Nanobody variants against a Terrabacteria UBP-type domain

The site on this target, a UBP-type domain-containing protein from the Terrabacteria group, posed a mixed chemical problem. Tryptophan and phenylalanine rings on its strands lay beside charged residues and polar loops, so a binder had to cover nonpolar surface while finding partners for groups that otherwise face water. All structures here were computed, and each outcome reflects a prediction about the interface rather than a measurement of affinity.

Target sequence: MTVRTDPHLALVRPVTPRAPGCEECLATRSPWVHLRLCLTCGHVGCCDSSPNRHARRHAAADGHPIVASLEPGEDWRWCFVHEAFV

Starting nanobody: DVQLVESGGGLVQPGGSLRLSCAASGFTFSSYNMGWFRQAPGKEREFIGAIFSRSGRTYYAVSEKGRFTISRDNSKNTLYLQMNSLRPEDTAVYYCAADKDDDPRTRAEDYDYWGQGTLVTVSS

Predicted complex (target, then binder):
């Protein structure tokens, strides 16, 4: 098993999800497809398949590029900058 | 109407290489993310990797380390999997799959279209 080293992993912190769904979508009653958890601050945002893509927007705006999937059966982490699992 | 047809499977010796192809028809190939999965006997379908429609960038399962390379040729509506340094544990039926959403996906249930598979056997 090979471990990828991404320098953005230094930004990962113990977090809990801040909301039960995409924070921004809940506030506007907008739909999402899949959810991502920001592993720096606990922001929950919608995936790139969603109309609004809030997880990517949060990652860029706040400099928090590492997310986990919140979908059942997915245990990966993703770096938006490097476009790879970490 | 939609078809994905894998080819290129067969018997290969350990350490050998194979290139799998997936010919697509019935949809706008260039608009779809394309992925490869495999299923060994007695196991669940396992994600290998995928290639985005938008950027053309590839991503692979964390367990995959440089032996497999995914590419696509939109002019031929074809997805490829180059497999090198093959091992007996790579023996499986290999499937291509298409996903209209532009997002990392590793679960088979998230892919819209599937091929019937091509068998790869790695044995001496």
């Amino acid at each position: 098993m090979t471990v990828r080293t991404d320098p953005h992993l230094a930004l990962v912190r113990p977090v809990t999800p801040r909301a039960p769904g995409c924070e921004e979508c809940l506030a506007t009653r907008s739909p999402w497809v899949h959810l991502r958890l920001c592993l720096t601050c606990g922001h929950v945002g919608c995936c790139d398949s969603s109309p609004n893509r809030h997880a990517r927007r949060h990652a860029a705006a706040d400099g928090h590029p590492i997310v986990a999937s919140l979908e059942p059966g997915e245990d990966w982490r993703w770096c938006f900058v490097h476009e790879a699992f970490v | 109407d939609v078809q994905l047809v894998e080819s290129g499977g067969g018997l290969v010796q350990p350490g050998g290489s194979l290139r799998l192809s997936c010919a697509a028809s019935g949809f706008t190939f260039s608009s779809y993310n394309m992925g490869w999965f495999r299923q060994a006997p007695g196991k669940e379908r396992e994600f290998i990797g995928a290639i985005f429609s938008r950027s053309g960038r590839t991503y692979y399962a964390v367990s995959e380390k440089g032996r497999f390379t995914i590419s696509r040729d939109n002019s031929k509506n074809t997805l490829y999997l180059q497999m090198n340094s093959l091992r007996p544990e790579d023996t499986a039926v290999y499937y291509c799959a298409a996903d209209k959403d532009d997002d990392p996906r590793t679960r088979a249930e998230d892919y819209d279209y599937w091929g019937q598979g091509t068998l790869v056997t790695v044995s001496s």

Numbering runs sequentially along each chain and follows no antibody scheme. In the starting model, CDR2 met the target's Trp78, Glu83 and Phe85, while CDR3 reached from the target's Asp48 and Ser49 across Arg36 and Trp76 to the loop around Glu74. Each mutant was made from and compared with the reference, the best design up to that point.

Leucine in place of Thr106, in CDR3, was predicted to be strongly deleterious. The threonine had hydrogen-bonded to the target's Glu74 and Trp76 while resting against Trp76 and Phe85. The mutant could not be placed with confidence. Leucine is larger and has no hydroxyl, so lost hydrogen bonds or crowding may have been responsible.

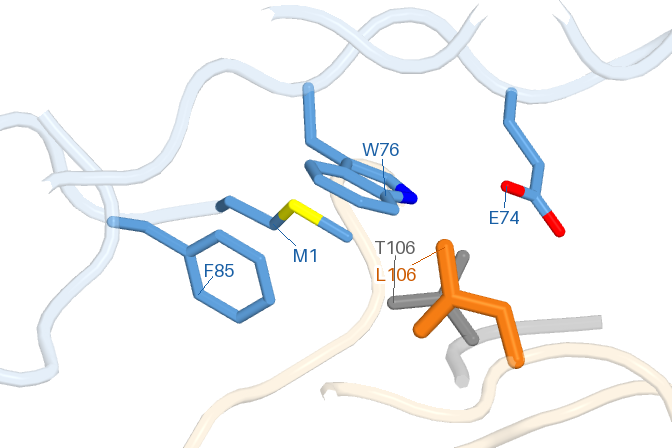
Leucine (orange) in place of Thr106 (gray), with target residues Glu74, Trp76 and Phe85 in blue. Here and below, any dashes link polar atoms that lie close in one sampled model; a bond that most other predictions lack is treated as absent in the text.

In CDR2, leucine in place of Tyr59 was predicted to be highly deleterious. The tyrosine had lain against the target's Trp78 and Phe85, and no reliable pose emerged without it. A branched aliphatic side chain probably fitted those rings less well than a flat one.

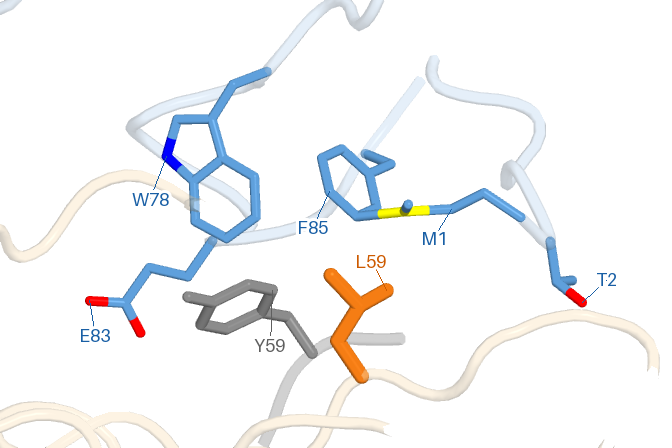
Leucine in place of Tyr59, near the target's Trp78, Glu83 and Phe85.

With tyrosine in place of Arg105, in CDR3, the prediction was strongly deleterious. The arginine had hydrogen-bonded to the target's His34 and Ser49, despite sitting near the like charge of its Arg36. Tyrosine removed that charge but left the complex uncertain, suggesting that the arginine's contacts outweighed any repulsion.

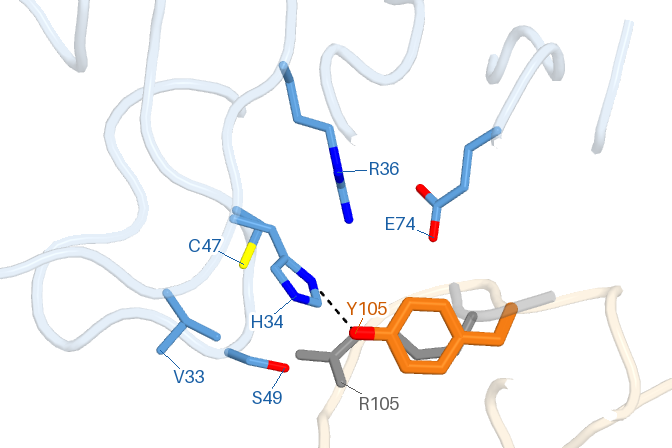
Tyrosine in place of Arg105, with the target's His34, Arg36 and Ser49.

Glutamate in place of Arg57, in CDR2, was predicted to be deleterious. The arginine had formed a salt bridge with the target's Glu83. Reversing the charge would presumably set two carboxylates against each other, although the mutant's pose was too doubtful to confirm this.

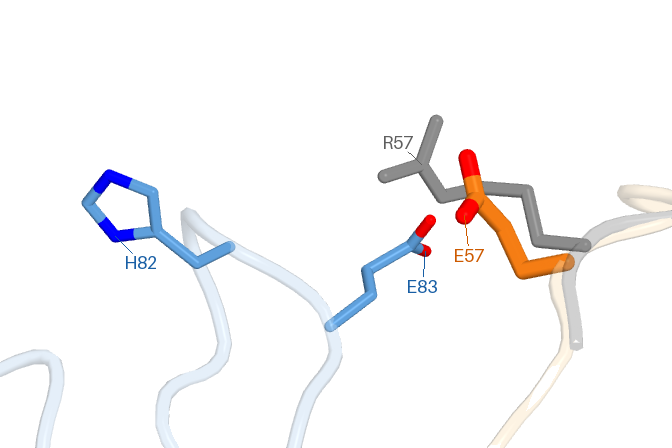
Glutamate in place of Arg57, laid onto the reference pose beside the target's His82 and Glu83.

Glutamate in place of Phe52, also in CDR2, had a strongly deleterious predicted effect. The phenylalanine had leaned on the target's Trp78, and the mutant gave no dependable arrangement. A carboxylate is costly to remove from water and was probably a poor substitute for contact between rings.

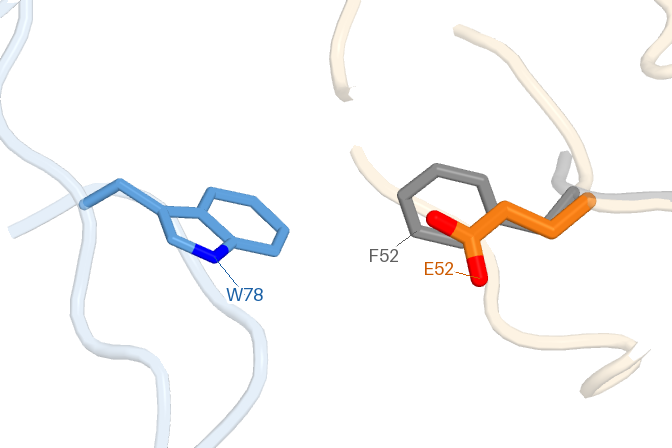
Glutamate in place of Phe52, next to the target's Trp78.

Asparagine in place of Arg105 was predicted to be deleterious, though less so than tyrosine. Its contacts could not be assigned reliably. Asparagine can make hydrogen bonds, but it may have been too short to reach the target's His34 and Ser49 as arginine had.

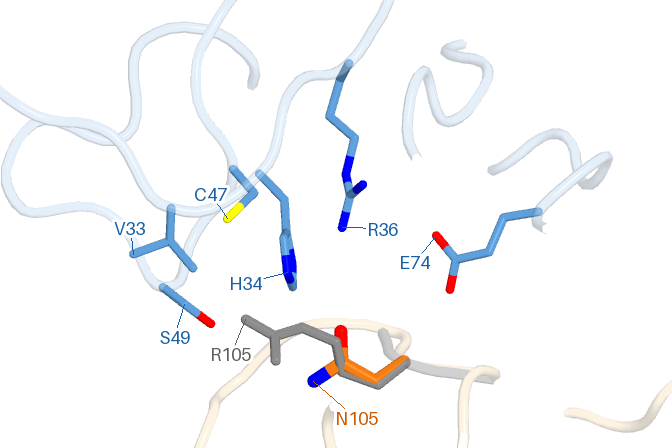
Asparagine in place of Arg105, with the target's His34, Arg36 and Ser49.

Glutamate in place of Asp102, in CDR3, was predicted to be neutral, and the reference stayed as it was. The aspartate had only grazed the target's Asp48 and Ser49, whereas the longer glutamate formed a salt bridge with its Arg53. The new ion pair brought no evident advantage, perhaps because desolvating and ordering the side chain offset it.

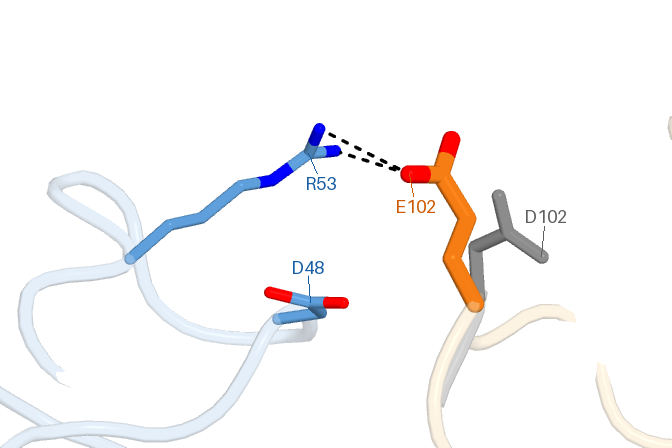
Glutamate in place of Asp102, near the target's Asp48 and Arg53.

A CDR3 mutant combined leucine in place of Asp101, glutamate in place of Asp102 and glycine in place of Arg107, and was predicted to be severely deleterious. Asp101 had touched the target's Ser49. Arg107 had paired with the target's Glu71, hydrogen-bonded to the backbone of Pro72 and lain along Gly73 and Glu74. Losing that arginine was a plausible cause, especially as the change at 102 had been neutral alone, but there was no trustworthy pose and the leucine could also have contributed.

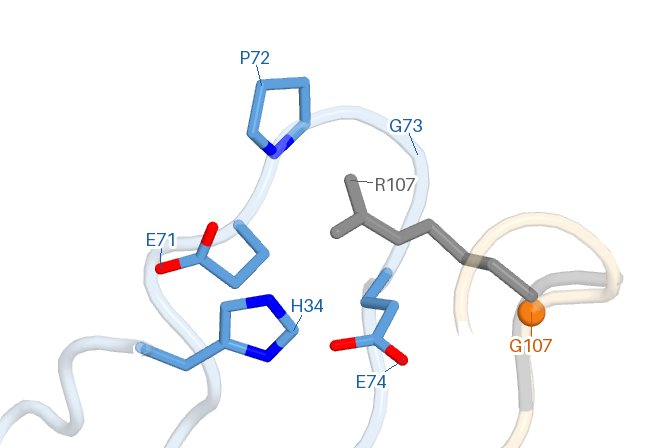
Glycine in place of Arg107, laid onto the reference pose by the target's His34 and Glu71 to Glu74.

Serine in place of Asp101 was predicted to be beneficial, and this mutant became the reference. The serine only brushed the target's Ser49, against which the aspartate had rested. The new contacts appeared next door, where the binder's Asp102 settled against the target's Asp48, made a backbone hydrogen bond to Ser49 and formed a salt bridge with Arg53. Removing one of several consecutive acidic residues may have let CDR3 sit more comfortably beside the acidic Asp48.

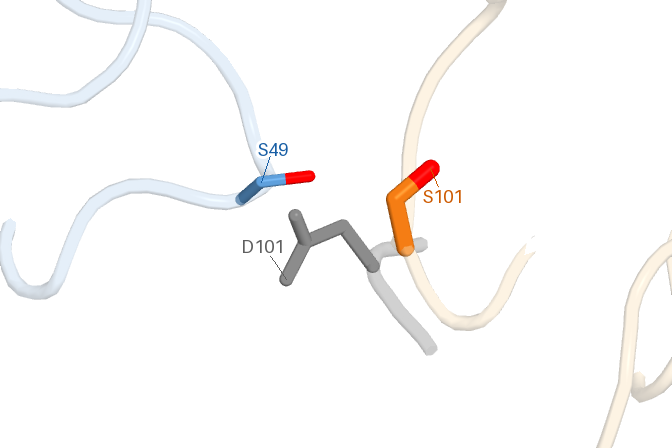
Serine in place of Asp101, beside the target's Ser49.

Serine in place of Arg57, histidine in place of Tyr59 and tyrosine in place of Asp110 were together predicted to be beneficial, and all three were carried forward. The pose shifted. Ser57 gave up the salt bridge to the target's Glu83, instead touching Ala84 and hydrogen-bonding to the backbone of Phe85. His59 kept a ring against the target's Phe85, exchanged Trp78 for Trp76 and added a hydrogen bond to Asp75. In CDR3, Tyr110 lay against the target's His34 and Glu74, where aspartate had put a negative charge near Glu74.

Neighbouring residues adjusted as well. The binder's Arg54 left the vicinity of the target's Arg53 and took over the salt bridge to Glu83, whose backbone gained a hydrogen bond from the binder's Ser55. Meanwhile, the binder's Asp102 lost its contact with Asp48 and its bond to Ser49 on the target. CDR2 appeared to fit the target's terminal strand better, but this mutant alone could not divide the credit.

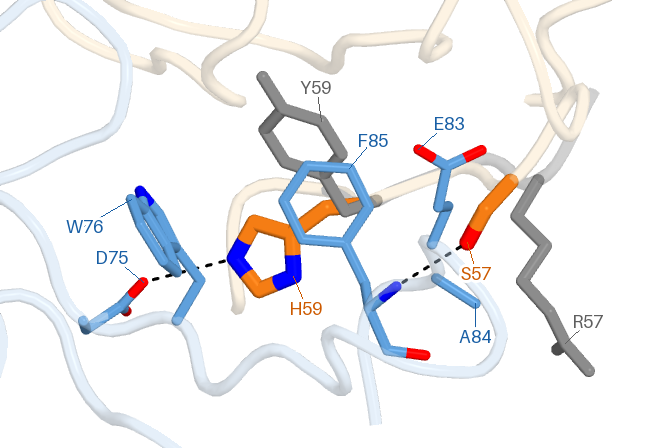
Histidine in place of Tyr59 and serine in place of Arg57, with the old binder laid onto the new pose near the target's Asp75, Trp76 and Glu83 to Phe85.

Arginine in place of Ser57, isoleucine in place of Pro104 and lysine in place of Arg107 were jointly predicted to be strongly deleterious. The nanobody adopted a different pose. Arg57 paired with the target's Glu74, close to the like charge of Arg36, leaving the serine's contacts with Ala84 and Phe85 behind. The proline had nestled among the target's Trp76, Trp78 and Phe85, but Ile104 made only a backbone hydrogen bond to Ser49, and Lys107 found no lasting partner. Any of these losses could have mattered.

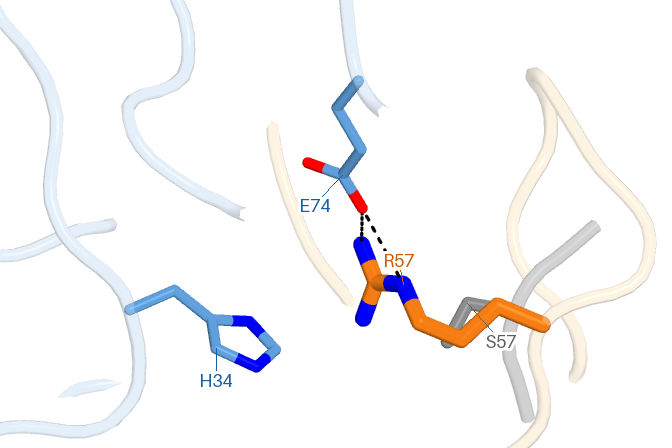
Arginine in place of Ser57, with the old binder laid onto the new pose near the target's His34 and Glu74.

For lysine in place of His59, tyrosine in place of Pro104 and glutamine in place of Tyr110, the combined prediction was highly deleterious. No credible complex was obtained. His59 and Pro104 had both covered the target's aromatic patch, and Tyr110 had touched its His34 and Glu74. Disturbing the patch at two points was a likely explanation, though none of the changes was tested separately.

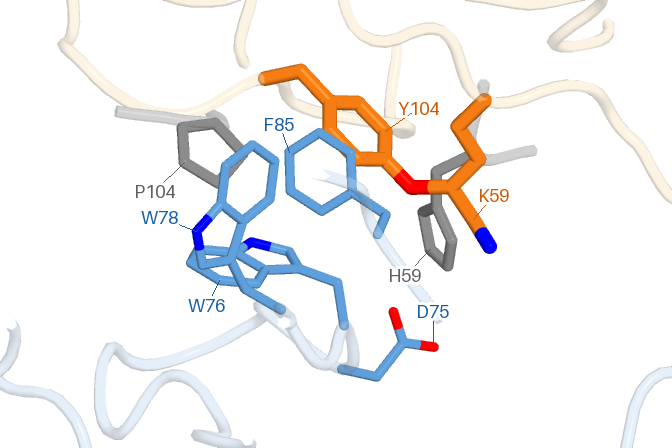
Tyrosine in place of Pro104 and lysine in place of His59, with the target's Asp75, Trp76, Trp78 and Phe85.

Aspartate in place of Tyr110, a return to the starting residue, was predicted to be beneficial and gave the new reference. The local contacts did not explain this, since the ring's packing was lost and a negative charge returned near the target's Glu74. The gain may have come through the binder's Arg107, which recovered its salt bridge to the target's Glu71 and hydrogen-bonded to His34, while lifting away from Pro72 and Gly73. The result also implied that the earlier three-change improvement belonged to Ser57 and His59, taken together.

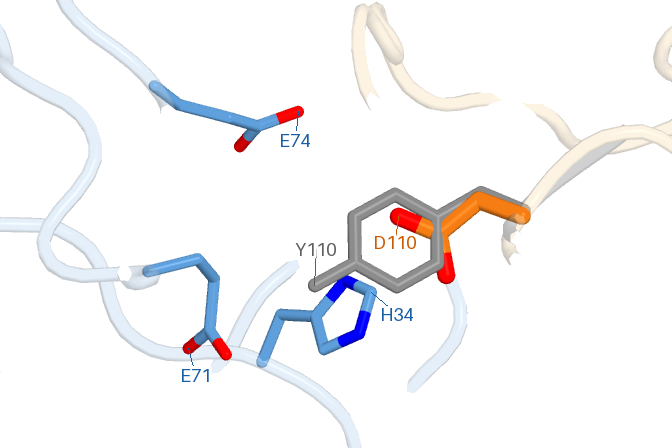
Aspartate in place of Tyr110, near the target's His34, Glu71 and Glu74.

On this reference, tyrosine in place of Arg105 was again predicted to be strongly deleterious. This time the tyrosine could be modelled, and like the arginine it touched the target's His34 and hydrogen-bonded to Ser49. The contacts therefore did not account for the penalty, which may have reflected a need for arginine's charge or flexibility.

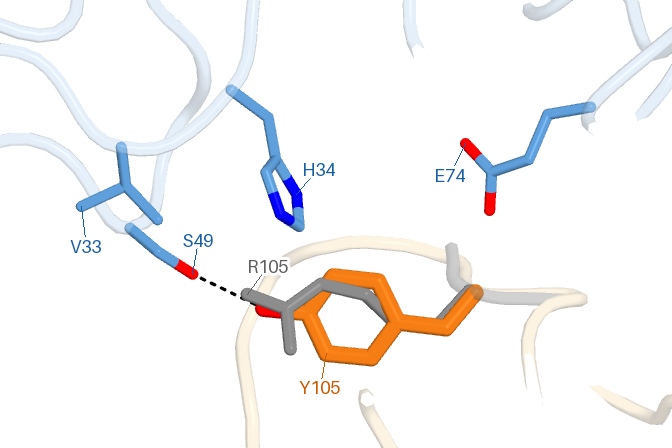
Tyrosine in place of Arg105, with the target's Val33, His34, Ser49 and Glu74.

Tyrosine in place of Ser57 was predicted to be severely deleterious, and the nanobody's position became uncertain. The serine had sat close to the target's Ala84 and the backbone of Phe85. Although the starting pose had accommodated arginine here, the shifted pose probably left little room for a rigid ring.

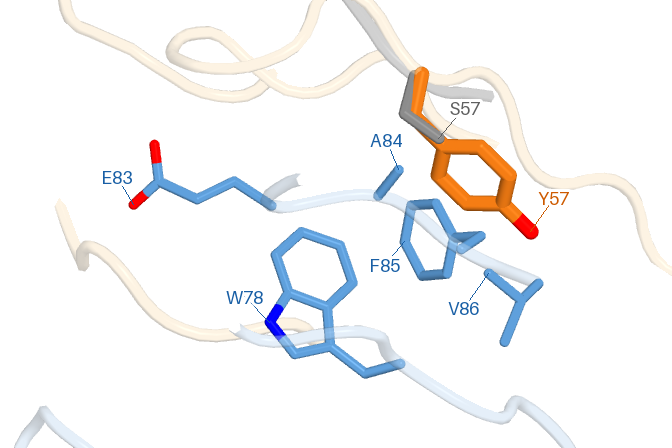
Tyrosine in place of Ser57, laid onto the reference pose by the target's Trp78 and Glu83 to Val86.

Isoleucine in place of Ser57, tyrosine in place of Asp103 and isoleucine in place of Thr106 were predicted to be strongly deleterious in combination. Asp103, in CDR3, had formed a salt bridge with the target's Arg36 and hydrogen bonds to the backbone of Asp48 and Ser49 and to the Ser49 side chain. The hydroxyls of Ser57 and Thr106 had bonded to the target's Phe85 backbone and Glu74, respectively. Each change replaced a small polar group with a bulkier one, and without a convincing model their effects could not be separated.

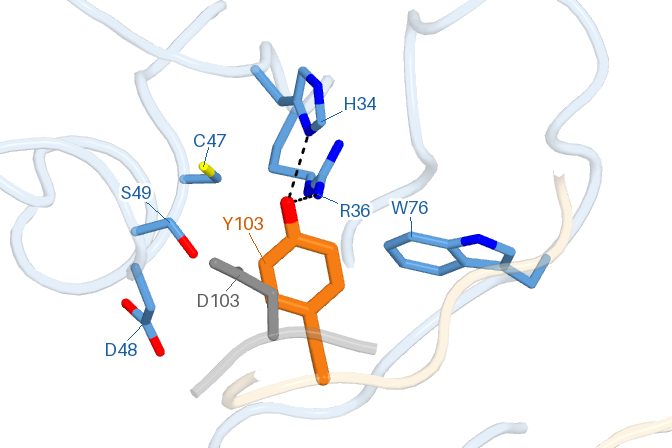
Tyrosine in place of Asp103, with the target's Arg36, Cys47, Asp48 and Ser49.

On its own, tyrosine in place of Asp103 was predicted to be highly deleterious. It too yielded no secure pose, so this change was enough for a large loss without either isoleucine. A bulky, neutral phenol presumably could neither pair with the target's Arg36 nor fit against the loop from Cys47 to Ser49.

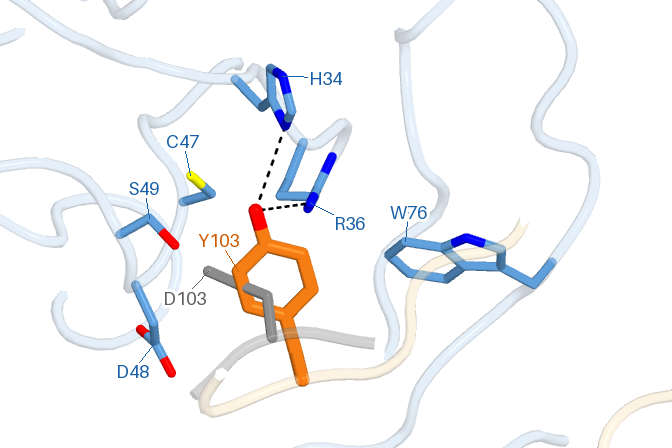
Tyrosine in place of Asp103, among the target's His34, Arg36, Cys47 to Ser49 and Trp76.

Glutamine in place of Asp103 gave a strongly deleterious prediction. It kept a hydrogen bond to the target's Arg36 but lost the salt bridge and the bonds to Asp48 and Ser49, lying against Trp76 and Trp78 instead. The binder's Asp102 regained contact with the target's Asp48, which did not compensate. Polarity alone seemed insufficient at 103, where charge and short reach probably both counted.

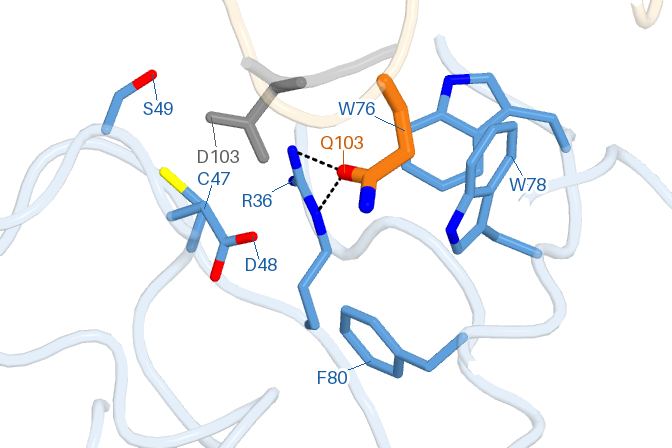
Glutamine in place of Asp103, with the target's Arg36, Asp48, Ser49, Trp76 and Trp78.

A mutant with histidine in place of Arg54, isoleucine in place of Thr58 and histidine in place of Asp103 was predicted to be severely deleterious. Its placement was unreliable. In CDR2, Thr58 had made only glancing contact with the target's Phe85, but the other two changes removed the salt-bridge partners of its Glu83 and Arg36. The single mutants at 103 made the loss of that aspartate a likely contributor, without clearing the other changes.

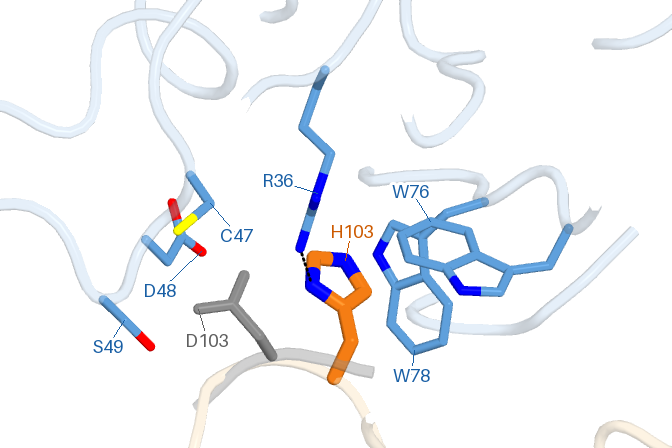
Histidine in place of Asp103, with the target's Arg36, Cys47 to Ser49, Trp76 and Trp78.

The best design overall carried serine in place of Arg57, histidine in place of Tyr59 and serine in place of Asp101. Relative to the start, these changes were together predicted to be strongly beneficial, and the interface was modelled with confidence.

Final nanobody: DVQLVESGGGLVQPGGSLRLSCAASGFTFSSYNMGWFRQAPGKEREFIGAIFSRSGSTHYAVSEKGRFTISRDNSKNTLYLQMNSLRPEDTAVYYCAADKSDDPRTRAEDYDYWGQGTLVTVSS

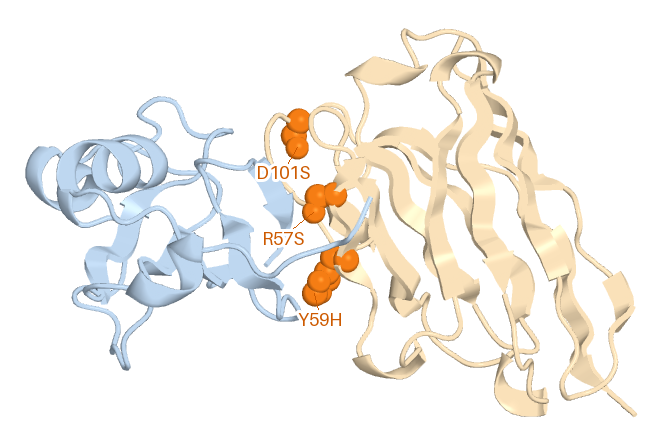
The whole final complex, with the target in pale blue, the binder in pale orange and the side chains that differ from the start as orange spheres.

The predictions favored a CDR3 that matched the target's polar groups closely. That meant a short carboxylate at binder position 103 for the target's Arg36, Asp48 and Ser49, arginine at 105 for its His34 and Ser49, and a small hydroxyl-bearing residue at 106 for its Glu74 and Trp76. Serine was preferred to aspartate at 101, and either acid was tolerated at 102. The binder's Pro104 on the aromatic patch and Arg107 beside the target's Glu71 also looked worth keeping, although both were changed only in combinations.

In CDR2, the predictions favored phenylalanine at 52 against the target's Trp78 and a ring at 59 against its Phe85. The best arrangement paired histidine at 59 with a small hydrogen-bonding residue at 57, leaving the binder's Arg54 to meet the target's Glu83. They disfavored glutamate at 52 or 57, leucine at 59 or 106, tyrosine at 57 or 110, and every replacement tried at 103 and 105. An added contact or the removal of a nearby like charge did not reliably help, and the favored changes came with new contacts made by neighbouring binder residues.